Variants of a nanobody against a Streptomyces histidine kinase/HSP90-like ATPase domain-containing protein

Target sequence: MLLRTEFDAGGLPLLRSLVEEVGLRTGLAGAVRGALVQAVAEIAADAVEHGSGAGTVGIRSLDGALCCEVTEHGPGATAERSAGLGPRLAEALVTAPGAGGGRVRVHGTARGTSTTLSVPLPASATAPPATAPPAR

Starting nanobody (VHH): QWQLVESGGGLVQAGGSLRLSCTASGFTASTKLTGWYRQTAGNEREWVASITSTGTPNYADSVKGRFTISRDNAKNTVYLQMNSLKPEDTAVYYCATFLFDGSYHLSWGQGTPVTVSS

The site centered on a target helix running from P13 to R25, beside a strand carrying L2 and L3 and the C-terminal loop. Numbering is sequential along each chain and follows no antibody scheme. All structures and effects on binding were computed, and none was measured.

At the start, binder L33 lay against target S17, L18 and E21, while binder S53 and N58 hydrogen-bonded to target E21 and S17, respectively. Framework W47 covered target G11 and L14. In CDR3, F98 met target L18, F100 met target L2 and R25, and Y104 met target V22 and R25. Each mutant was made from and compared with the parent sequence, meaning the best design up to that point.

The first mutant, S53T with F98L and F100Y, was computed to be unfavorable. It could not be placed reliably on the target, so the fate of the hydrogen bonds from binder S53 to target E21 was unknown, and no single swap could be blamed.

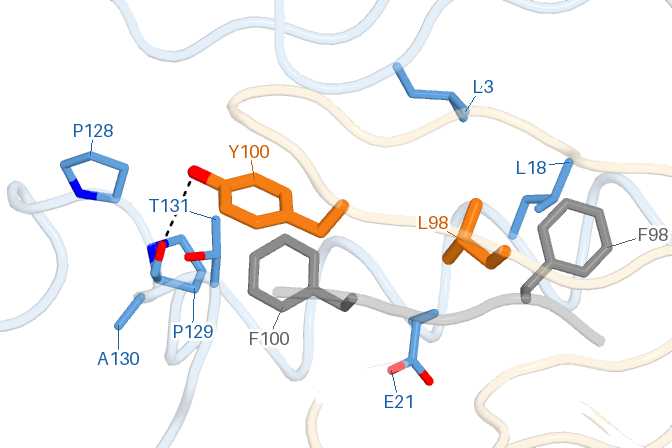
F98L and F100Y near target L18, E21 and P128 to T131, with old side chains gray, new ones orange and target residues blue. Dashes in these pictures mark polar contacts in a single prediction; some don't hold up in repeat predictions, and the text doesn't count them.

T31D, in CDR1, was computed to be strongly favorable, and this mutant became the parent sequence. Neither threonine nor aspartate held a steady contact with the target, but binder Y104 gained a hydrogen bond to target R25. The added negative charge may have suited that arginine's neighborhood, although direct contacts did not explain so large a gain.

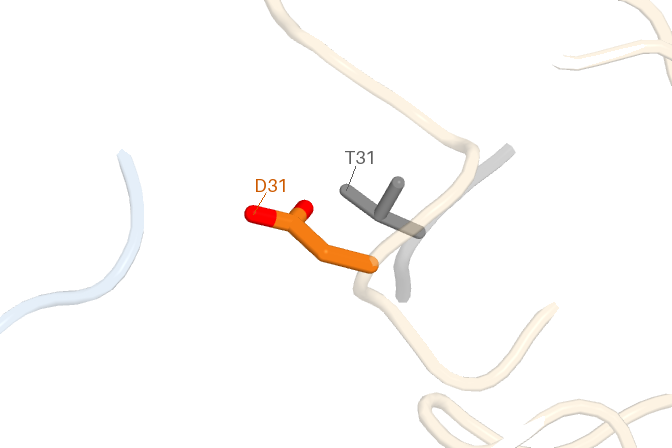
T31D, with the old binder laid onto the new pose and no target residue close enough to draw.

Combining S53I, F98L and F100Y gave an unfavorable prediction. Binder I53 rested on target L24 in place of serine's hydrogen bonds to target E21, and binder Y104 lost its bond to target R25. Binder L98 touched target L18 and E21, while binder Y100 reached target P128 and bonded through its backbone to target T131. The new contacts apparently did not repay the polar ones lost.

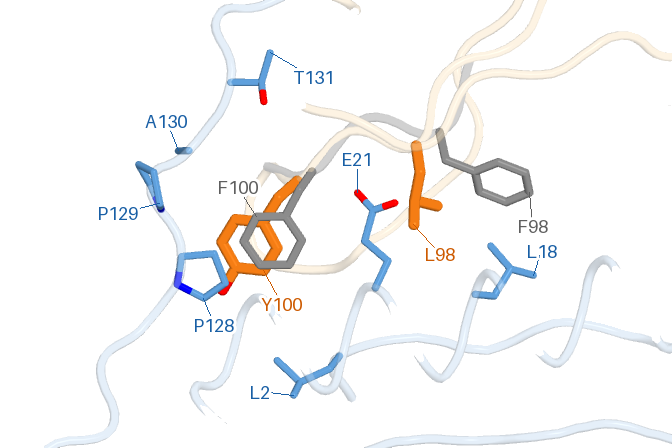
F100Y and F98L with target L2, L18, E21 and P128 to T131.

Y104F was computed to be about neutral and was not carried forward. Removing the hydroxyl cost the hydrogen bonds to target R25 and the backbone of target E21, but the ring stayed on target V22 and R25, and the backbone still paired with target L2. A new backbone bond between binder F100 and target T131 may have offset the loss.

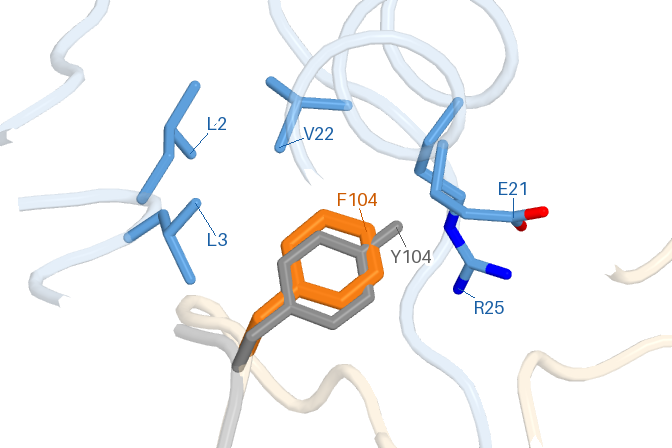
Y104F among target L2, L3, E21, V22 and R25.

For S53R with F100E and G102M, the computed effect was strongly unfavorable. No dependable pose emerged. The swaps replaced the serine bonded to target E21, put a charge where a ring had met target L2, and enlarged a CDR3 glycine, any of which could have contributed.

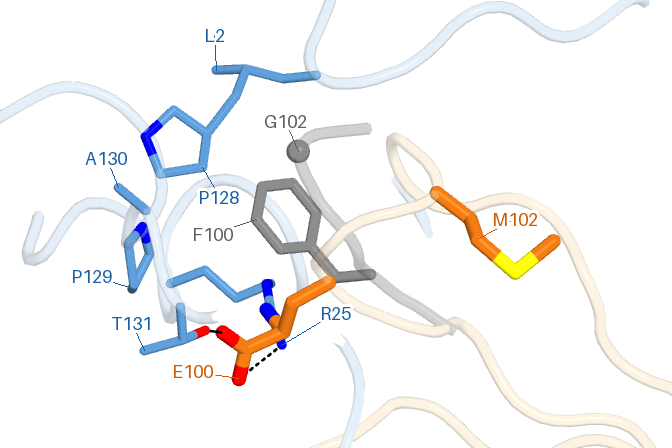
F100E and G102M with target L2, R25 and P128 to T131.

The mutant carrying S53V, F100Y and Y104F was computed to be strongly unfavorable. Binder Y100 spread along target P128 to A130, and binder F104 lay against both strand and helix, yet binder V53 only grazed target E21. Since Y104F alone had been neutral, the lost serine hydrogen bonds were a plausible cause, though not an isolated one.

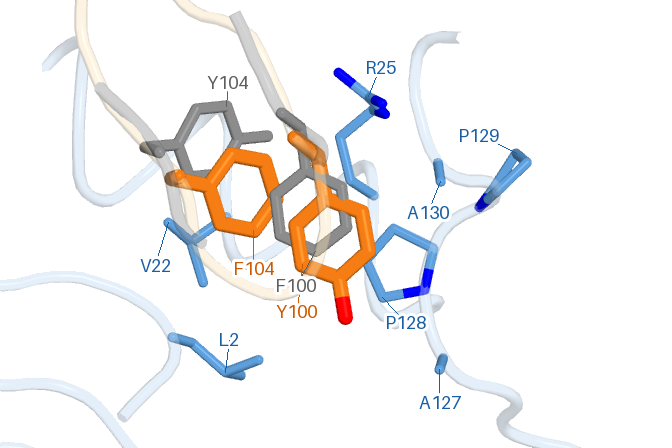
Y104F and F100Y with target L2, V22, R25 and A127 to A130.

L33K, F100I and Y104I together had a strongly unfavorable computed effect. The complex was too uncertain for contacts to be read. In the parent sequence, binder L33 had sat among target L14, S17, L18 and E21, a partly nonpolar patch where lysine might fit poorly, but two aromatic rings were removed at the same time.

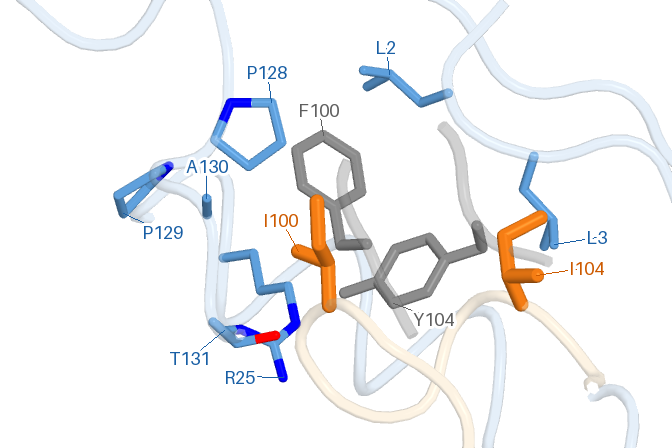
Y104I and F100I laid onto the parent's pose, near target L2, L3, R25 and P128 to T131.

F100E with D101L and Y104N left predicted binding about unchanged, and the parent sequence stayed. The pose shifted, with binder E100 only brushing target R25 and binder N104 holding no steady contact. Binder L101, however, settled on target L2, V22 and R25, and binder F98 extended its contacts along the helix. Leucine seemed to take over the surface the two rings had covered.

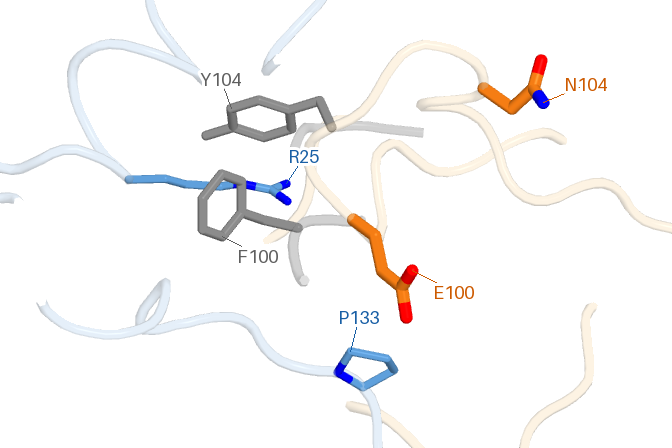
Y104N and F100E near target R25 and P133, with the old binder laid onto the new pose.

In CDR2, T54Y was computed to be unfavorable. Threonine had scarcely reached target L24, whereas tyrosine leaned on target E20 and L24. The contacts did not explain the decline, but showed that touching more of the target need not help.

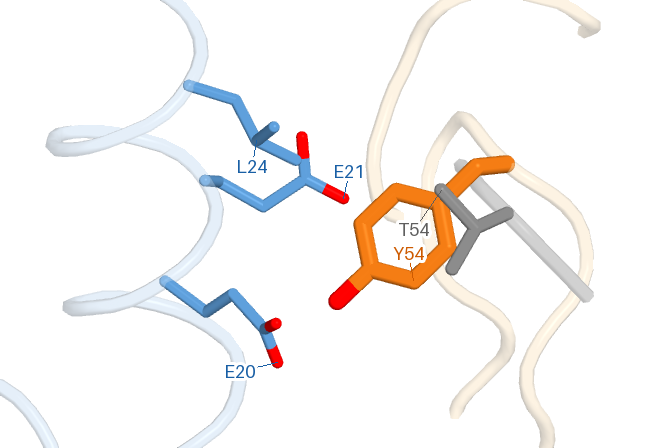
T54Y beside target E20, E21 and L24.

The prediction for L33H, S50V and Y104V was strongly unfavorable. No trustworthy placement was found. Binder S50 had made only glancing contact with target L14, so losing the better-engaged binder L33 and Y104 seemed the likelier cause.

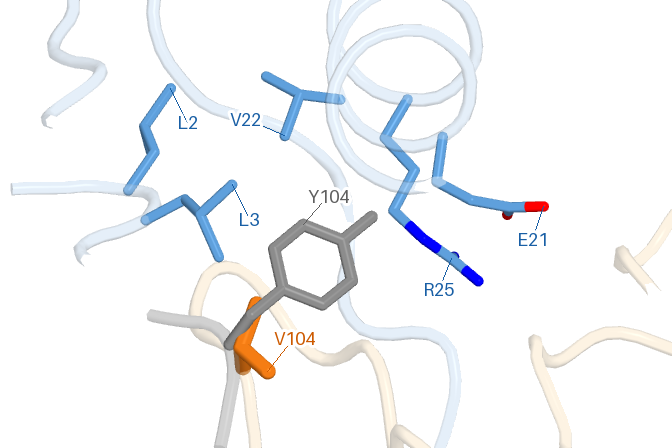
Y104V laid onto the parent's pose, with target L2, L3, E21, V22 and R25.

S53I alone was computed to be strongly unfavorable. The mutant had no reliable pose, and isoleucine could not have supplied serine's side-chain hydrogen bond to target E21. This suggested a need for a small polar residue, consistent with every other mutant at this position. The milder decline when F98L and F100Y accompanied S53I hinted at partial compensation.

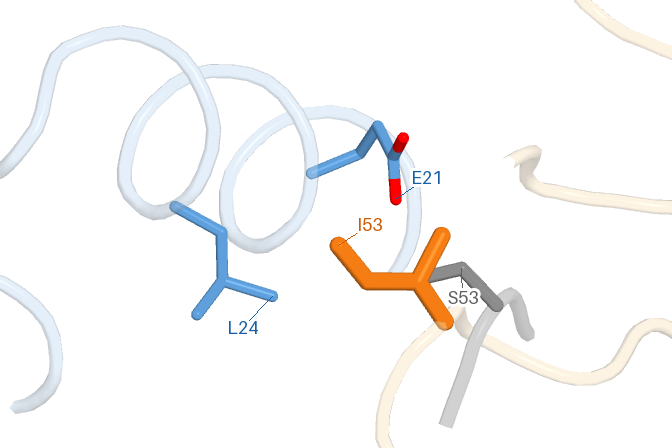
S53I beside target E21 and L24.

K32N, P57I and F98H were together computed to be favorable, and all three entered the parent sequence. Where lysine had skimmed target A132, binder N32 lay against target T131 and hydrogen-bonded to it. Binder H98 kept the contact with target L18, and binder I57 had no steady partner. Elsewhere, binder W2 bonded to the backbone of target P133, the backbone of binder D31 bonded to target R25, and binder Y37 met target L14. A closer hold on the C-terminal loop may have helped, but no swap could be credited separately.

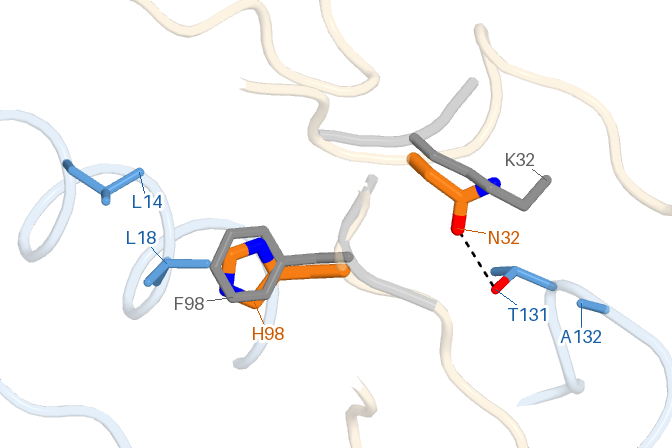
K32N and F98H with target L14, L18, T131 and A132.

N32Q with T54F and Y104I gave a strongly unfavorable prediction. In a shifted pose, binder Q32 lacked asparagine's bond to target T131, and binder W2 left target A132 and P133. Binder I104 kept the backbone pairing with target L2 but gave up the helix, while binder F54 lay on target E20 and L24. The damage may have come from several places.

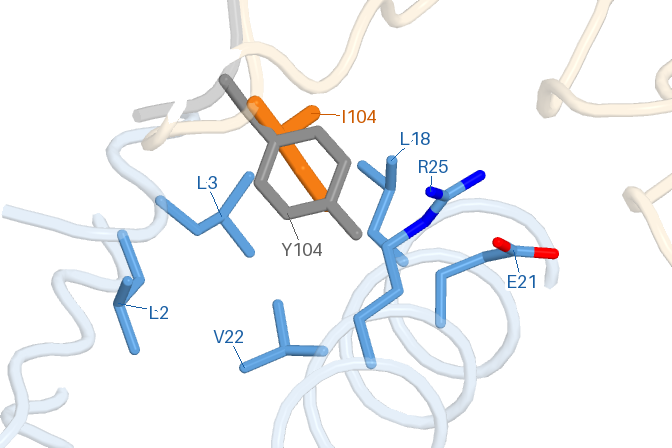
Y104I among target L2, L3, L18, E21, V22 and R25.

D101L alone was computed to make little difference and was not kept. Aspartate had only skirted the target's C-terminal loop, and leucine found no steady partner, perhaps because binder F100 and Y104 occupied the surface it had used earlier. Binder W2 lost its contacts with target A132 and P133, suggesting that these were dispensable.

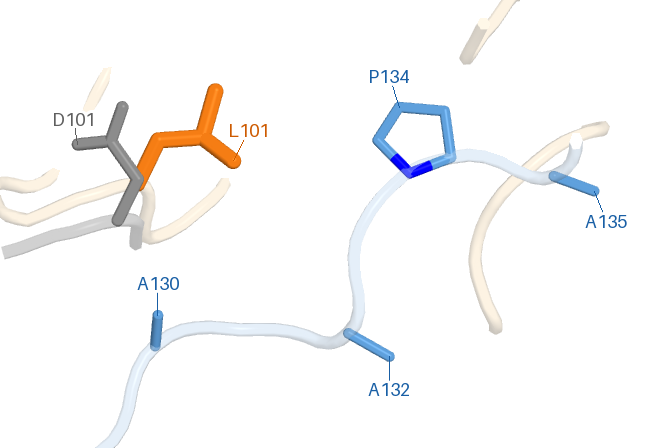
D101L near target A130, A132, P134 and A135.

The combination of L33Y, L99D and D101G was computed to be strongly unfavorable. Its position on the target remained uncertain. Tyrosine may have crowded the helix where binder L33 had fitted, aspartate replaced a leucine that had rested on target A132, and glycine may have loosened CDR3.

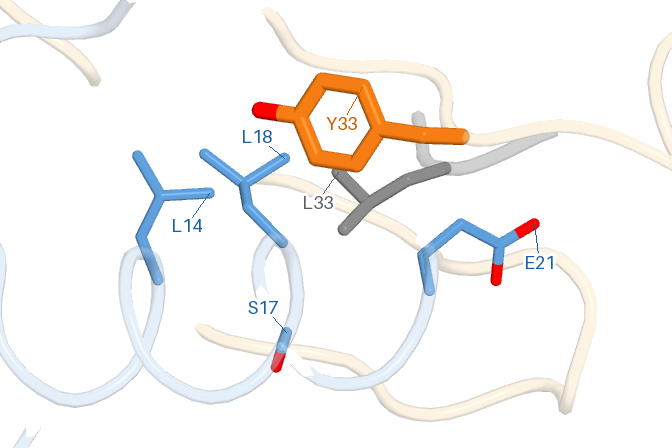
L33Y with target L14, S17, L18 and E21.

F100L had a strongly unfavorable computed effect. Phenylalanine had spanned target L2, R25, P128 and P129, with backbone hydrogen bonds to target T131. Leucine met only target E21, V22 and R25, and binder W2 also slipped from target A132 and P133. In this parent sequence, the ring probably helped bridge the strand, helix and C-terminal loop.

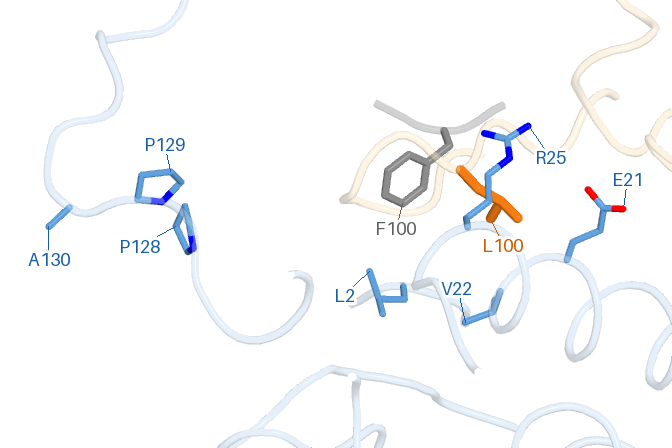
F100L among target L2, E21, V22, R25 and P128 to A130.

The best design overall carried T31D, K32N, P57I and F98H. It was computed to be far more favorable than the start, with moderate confidence in the predicted interface.

Final nanobody: QWQLVESGGGLVQAGGSLRLSCTASGFTASDNLTGWYRQTAGNEREWVASITSTGTINYADSVKGRFTISRDNAKNTVYLQMNSLKPEDTAVYYCATHLFDGSYHLSWGQGTPVTVSS

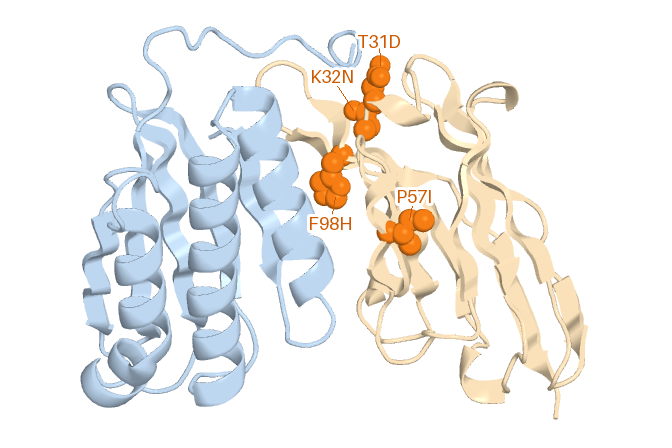
The whole final complex, with the target pale blue, the binder pale orange and side chains that differ from the start as orange spheres.

For this target, the predictions favored nonpolar cover on the helix with well-placed hydrogen bonds. Binder position 53 was best as a small serine bonded to target E21. Leucine appeared to suit binder position 33, against target L14 and L18, although it was only ever replaced alongside other swaps. Binder Y37, W47, N58 and H98 completed the helix contact. Aspartate at binder position 31 gave the clearest single gain, while binder N32, bonded to target T131, was favored as a set with I57 and H98.

In CDR3, the predictions favored phenylalanine at 100 and an aromatic ring at 104, with its hydroxyl optional, covering target L2, V22 and R25. Losing both rings was tolerated only in the mutant where binder L101 covered that patch. The predictions argued against larger side chains at binder position 53, aromatics at 54, charged or ring-bearing residues at 33, and removing the CDR3 rings without a nonpolar substitute elsewhere in the loop.